A tryptophan on a β-strand, with a group of acidic residues nearby, is the most distinctive feature of the site addressed on this SH3b domain-containing protein from unclassified Elusimicrobiota. The binder is a helical minibinder of 67 residues. All structures, and all gains or losses in binding, are computational estimates rather than measurements.

Target sequence: MNIKIFILAFMLPMQAFAAEDMLSVAAQRANVRSGPGTDFDILWEASKLYPLEVVERKGNWVMVSDYERDEGWIYKTLLSNTPTIVVVTQKANIRQGPGTEYESAWVVDKEYSLKVLDTSGDWLKITDEDGLSGWIHKSVTWGFTDQPLVEKDEAY

Starting binder sequence: MSALLRWAKEEGLWRNFREGHARLKEEIRRREPGLSEPSVERQAQILYKQARREVAAERAAREERRQ

The two are predicted to dock like this:
């Protein structure tokens, strides 16, 4: 009756979007190189928290792509599974709560990278790693948030 | 940003990352002396990548015309 349907339903879609598809820069700076080795030219440099899509892996080197499709190779120990986003609009509001009714605490520029702490609907709670946190709308960002943040409801 | 991008391309900053990126940050600081260092870094990253992309596209177009 239904065994084949169950197997097919869970195998394919979830596997394609796991944490291995996205990484973020853990080092202060990471060289993005033209090939998988230190003898390849540096094409550009990604800063800490910058989110990246994994395209290919070769030994200790990871081929990545950013939101603008700038590709290259990064040494894998410079990367992390930490969920992060980058601002892709010219400016973005960082608000005091998850909604446009909350005041903007500050405005950040394009390519500002932020660690994701929590989600609420289409809003992300984020930090710049200096202890400051706020809320940003998903639509002005690119990155990943697929590590589940469990809401604290049982401690009450 | 348009004028700074044109300058970066004309100066050939994209040819050597370490030297070119450093010169770009210096010019950003000169033009906007109130910017924080993280903001300088972000602008330099945007501009450096964009300069590389545009030069690559211009080279490809030039090569196509020669055929």

Each trial mutates the binder and is compared with the baseline, the best design up to that point.

## Trial 1: R53L

Introducing R53L into the binder decreases its predicted affinity for the target. R53, on helix 3, forms salt bridges with target E68 and D70. Leucine cannot pair with these carboxylates, which probably explains why the variant has no reliably modelled binding mode. R53 is retained.

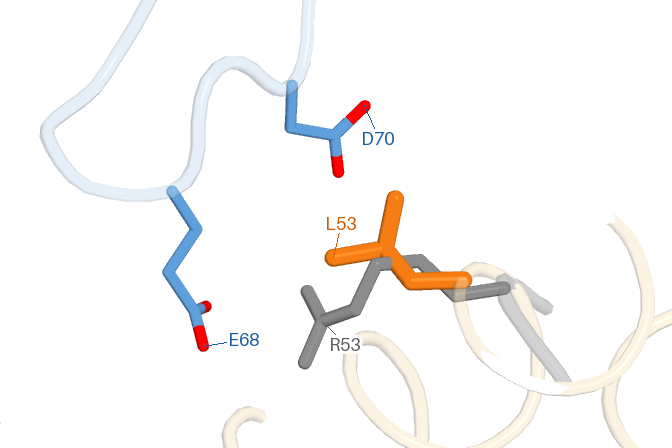
R53L beside target E68 and D70, with the old side chain in gray, the new one in orange and target residues in blue. Each close-up shows one of several predicted models, with close polar atoms joined by dashes; a bond that most other predictions lack is treated as absent in the text.

## Trial 2: K49R

Predicted binding after K49R is much stronger. On helix 3, K49 lies against target W44, hydrogen-bonds to Y50 and forms salt bridges with D66, E68, D70 and E111. Arginine keeps all but the E68 bridge, while binder F17 replaces R52 against target L43. The contacts alone do not explain the gain, although the broad, flat guanidinium group may fit this acidic, aromatic pocket better. K49R enters the baseline.

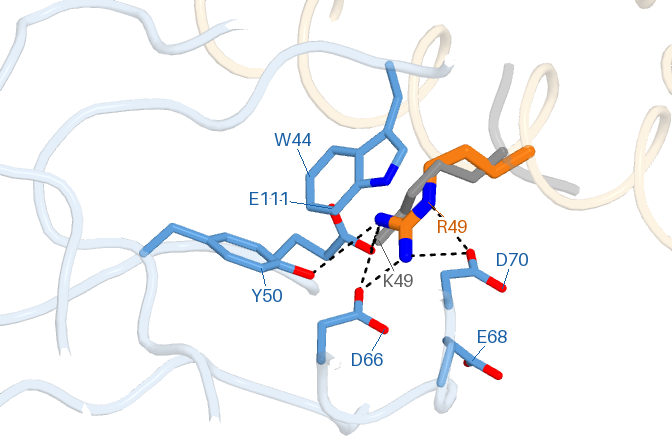
K49R among target W44, Y50, D66, E68, D70 and E111.

## Trial 3: R42Y and I46Y

When R42Y and I46Y are made together, predicted binding goes down sharply. On helix 3, R42 pairs with target D109 and rests against E111 and Y112, while I46 contacts target K110 and E111. The variant cannot be placed with confidence. Lost charge or crowding by the rings could be responsible, and neither mutation is kept.

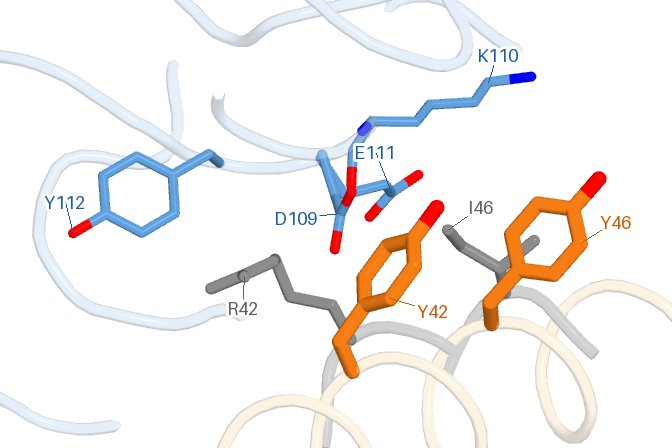
R42Y and I46Y with target D109, K110, E111 and Y112.

## Trial 4: R49K and R53F

Consider R49K with R53F. Relative to the baseline, computed affinity is greatly lowered, and no dependable complex emerges. R49K undoes the gain of trial 2, and phenylalanine cannot reproduce the salt bridges from R53 to target E68 and D70. Both changes probably contribute, and both arginines stay.

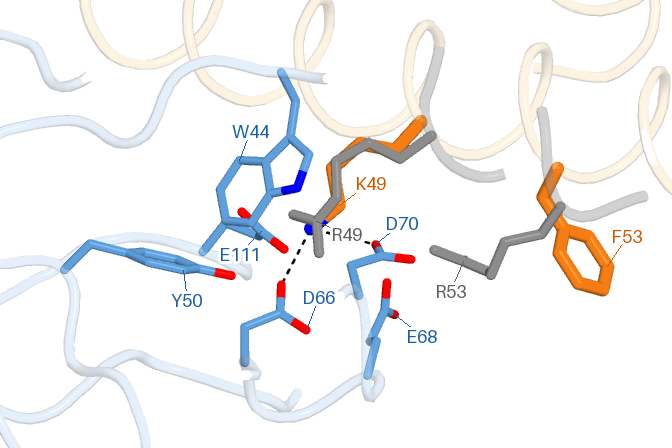
R49K and R53F near target W44, Y50, D66, E68, D70 and E111.

## Trial 5: H21F

Introducing H21F decreases the binder's predicted affinity. Neither residue at this helix 2 position touches the target consistently, so the effect may be indirect. Binder Q45 and R52 gain contacts with target S47 and L43, respectively, but F17 leaves L43, and the salt bridges from R42 to target D109 and from R53 to target E68 disappear. H21 is retained.

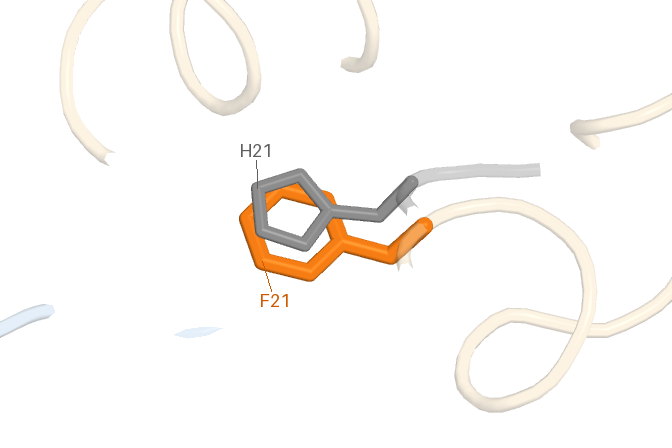
H21F, with no target residue close enough to be drawn.

## Trial 6: I46V and R53Q

Modelled binding after I46V and R53Q is much weaker, and the binder's placement becomes uncertain. Valine offers less surface to target K110 and E111, and glutamine has no charge to pair with target E68 and D70. A cost from neutralizing position 53 would agree with trial 1, but the two effects are not separated. The baseline stands.

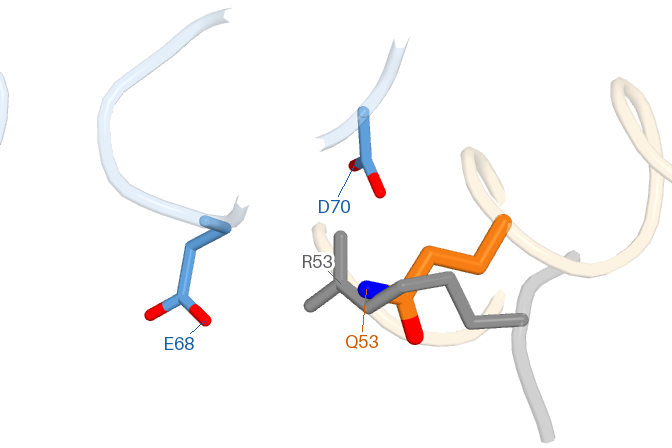
R53Q beside target E68 and D70.

## Trial 7: Q45E and I46V

With Q45E and I46V, predicted binding falls steeply. In the baseline, Q45 on helix 3 lies against target W44 and E45 and hydrogen-bonds to the latter's backbone. A glutamate here may be repelled by the acidic surface, while valine may loosen the packing on target K110 and E111. No reliable structure is available to distinguish these causes, and both mutations are dropped.

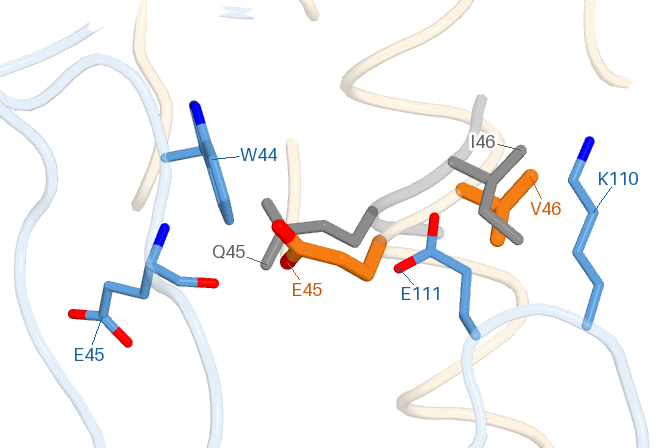
Binder mutations Q45E and I46V with target W44, E45, K110 and E111.

## Trial 8: R49E

Consider R49E. Predicted affinity is far below that of the baseline, with no convincing bound arrangement. The mutation puts a negative charge where arginine pairs with target D66, D70 and E111, presumably turning attraction into repulsion. R49 is retained.

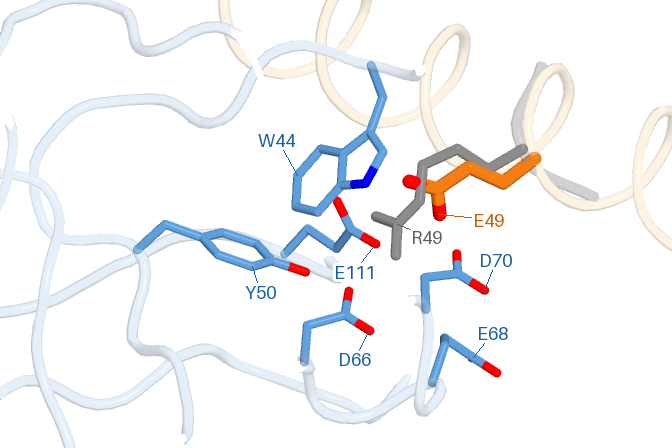
R49E laid onto the baseline pose, with target W44, Y50, D66, E68, D70 and E111.

## Trial 9: R42Q and R52T

Introducing R42Q and R52T greatly decreases computed affinity and leaves the binding mode unresolved. R42 forms a salt bridge with target D109, whereas R52, further along helix 3, only grazes target L43. Losing R42 is thus the likelier cause, although both mutations remove positive charge near an acidic site. Neither is kept.

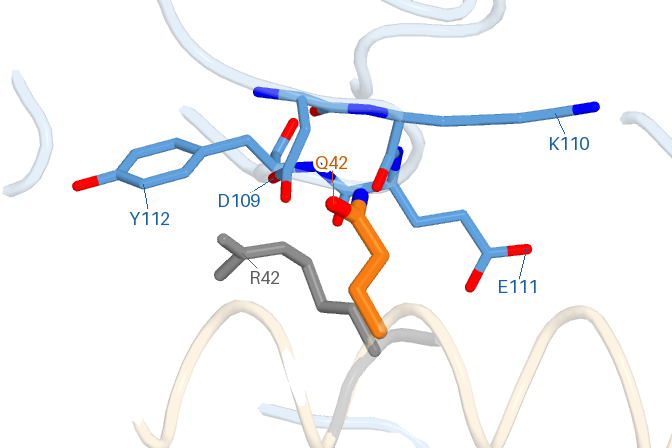
R42Q laid onto the baseline pose, with target D109, K110, E111 and Y112.

## Trial 10: Y48F and A56L

Predicted binding after Y48F and A56L is stronger. Both positions lie on helix 3, where either ring at 48 only brushes target L43 and neither residue at 56 makes a lasting target contact. The contacts do not explain the improvement, and neither mutation can be credited alone. Both enter the baseline.

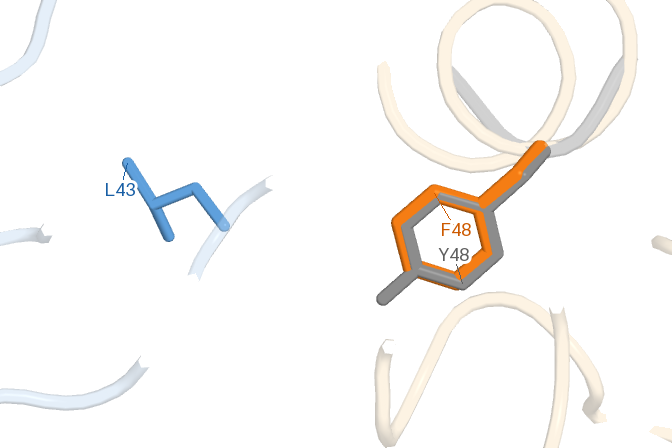
Y48F beside target L43.

## Trial 11: F17R

When F17R is made, predicted binding goes down sharply. F17, on helix 2, covers target I42, L43, W44 and E45. The variant adopts a different pose, in which R17 forms salt bridges with target D66, D70 and E111, the partners of R49 in the baseline. The mutation appears to remove a hydrophobic anchor and create a competitor for the acidic pocket. F17 stays.

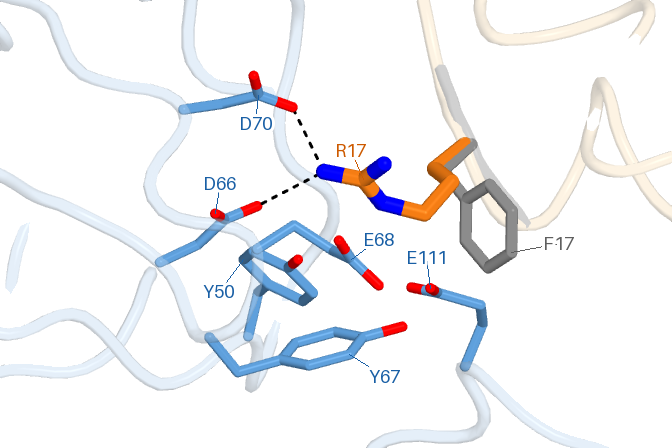
F17R with the old binder laid onto the new pose, near target Y50, D66, Y67, E68, D70 and E111.

## Trial 12: E41Q and I46Q

Consider E41Q with I46Q. Relative to the baseline, expected affinity is greatly lowered, and the complex is not modelled with confidence. E41, on helix 3, has no persistent target contact in the baseline, whereas I46 rests on target K110 and E111. Replacing that nonpolar packing with an amide is the more plausible cause, though it is not tested alone. Both mutations are discarded.

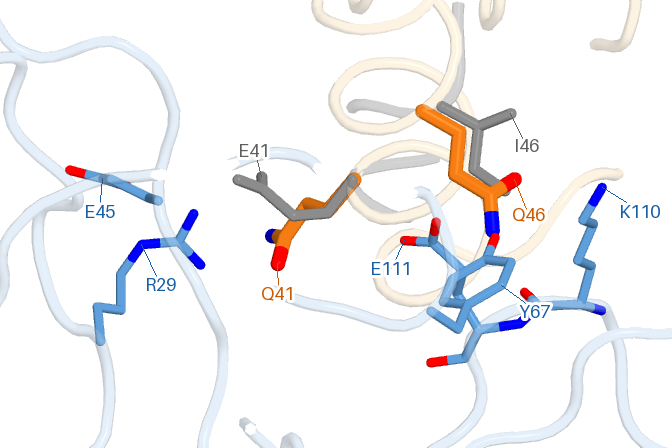
E41Q and I46Q laid onto the baseline pose, with target R29, E45, Y67, K110 and E111.

## Trial 13: Q45M and R49N

Introducing Q45M and R49N greatly decreases predicted affinity. M45 contacts target E45 and S47. N49 still touches target W44 and bonds to the E45 backbone, but lacks arginine's salt bridges and its hydrogen bond to target Y50. The binder shifts, drawing R42 off target E111 and Y112. New contacts from binder F48 and R52 to target W44 and L43 apparently cannot compensate, and the baseline stands.

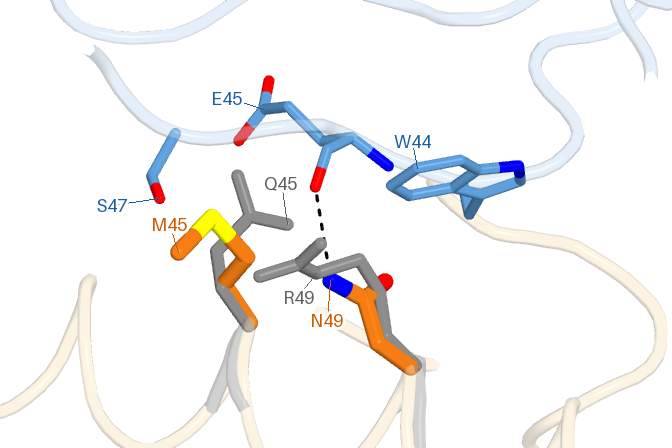
Q45M and R49N with the old binder laid onto the new pose, near target W44, E45 and S47.

## Trial 14: Q45R and F48Y

Computed binding after Q45R and F48Y is stronger. R45 gives up glutamine's contacts with target E45 but stays against W44, adding a hydrogen bond to S47 and a salt bridge with E111. The restored binder Y48, like phenylalanine, scarcely reaches target L43. The new polar contacts suggest that R45 is responsible, although no variant isolates it. Both mutations are carried forward.

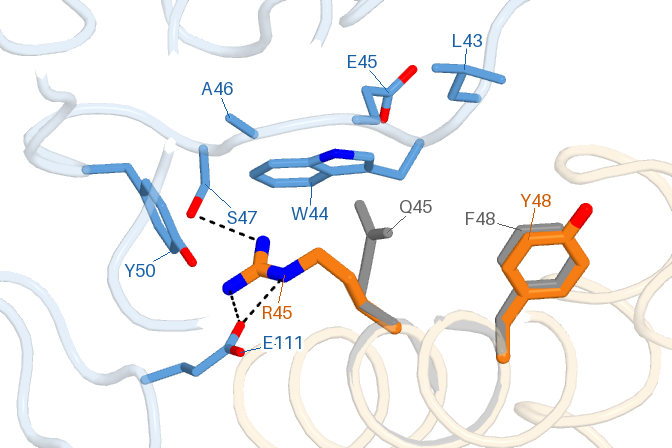
Q45R and F48Y with target L43, W44, E45, S47, Y50 and E111.

## Trial 15: F17L and R49Q

With F17L and R49Q, predicted binding drops steeply, and no trustworthy pose is found. Leucine offers less surface than phenylalanine to target L43, W44 and E45, and glutamine cannot form salt bridges with target D66, D70 and E111. Either loss could matter, and neither mutation is kept.

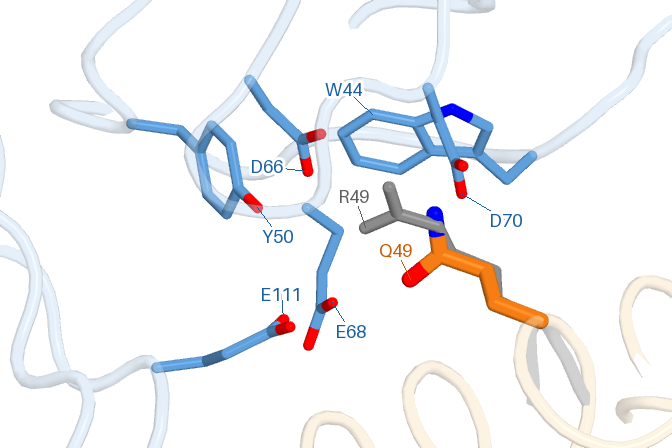
R49Q laid onto the baseline pose, with target W44, Y50, D66, E68, D70 and E111.

## Trial 16: F17M and Y48K

Consider F17M with Y48K. Modelled affinity is far lower than the baseline's, and the binder's position is uncertain. Flexible methionine may cover the target strand around W44 less well than a rigid ring. Y48 makes only marginal contact with target L43, but lysine there could disturb the binder's own packing. Both aromatic residues are retained.

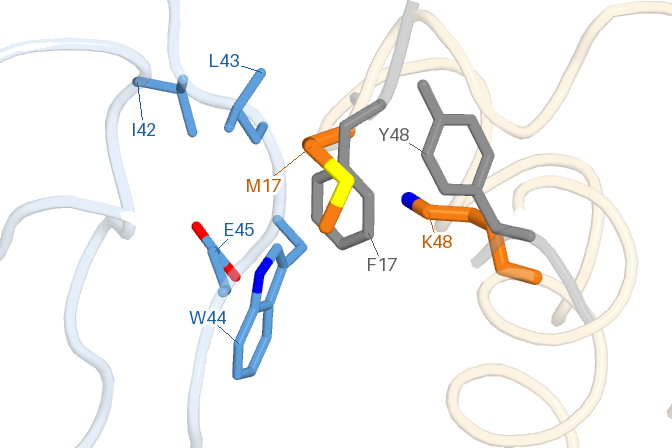
F17M and Y48K with target I42, L43, W44 and E45.

## Trial 17: R45Y

Introducing R45Y greatly decreases predicted affinity. Tyrosine bonds to the backbone of target E45 but loses arginine's contacts with W44, S47 and E111. As the pose shifts, binder F17 trades target L43 for I42, binder E41 pairs with target R29, and binder S39 and R42 both release target D109. The neutral ring seems unable to hold helix 3 in place against these acidic residues. R45 stays.

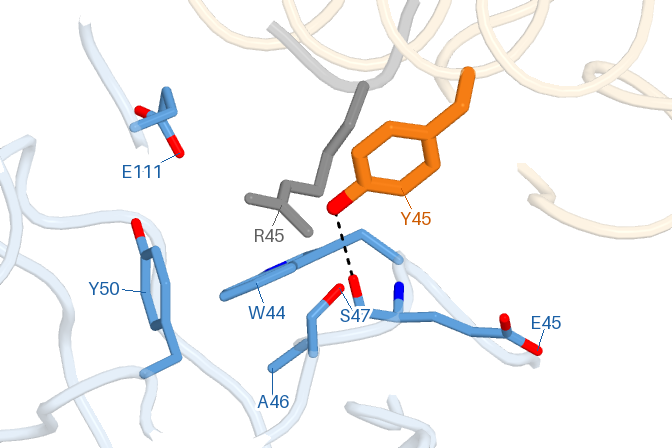
R45Y with target W44, E45, A46, S47, Y50 and E111.

## Final design and target preferences

The best design is that of trial 14. It differs from the start by Q45R, K49R and A56L, and is predicted to bind much more strongly, through a confidently modelled interface.

Final binder sequence: MSALLRWAKEEGLWRNFREGHARLKEEIRRREPGLSEPSVERQARILYRQARREVLAERAAREERRQ

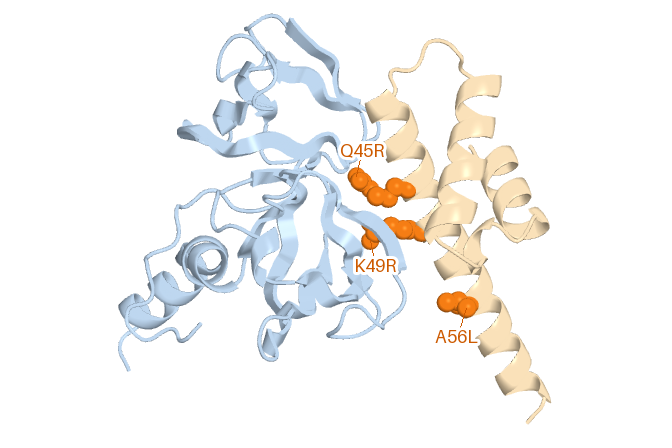
The final complex, with the target in pale blue, the binder in pale orange and side chains that differ from the start as orange spheres.

The predictions favor a helix that presents a row of arginines to the target's acidic residues. The clearest preference is at binder position 49, where arginine outperforms lysine in the pocket formed by target W44, Y50, D66, D70 and E111. Around it, R45 engages target W44, S47 and E111, R53 pairs with target E68 and D70, and R42 joins S39 at target D109. Nonpolar packing comes from F17 on the target strand around W44 and from I46 on target K110 and E111, although positions 42 and 46 are varied only in double mutants.

The models disfavor removing or reversing the charges in this row, placing tyrosine at 45, or placing phenylalanine at 21. Positive charge also has to be well placed: at position 17, the predictions favor an aromatic ring over another arginine.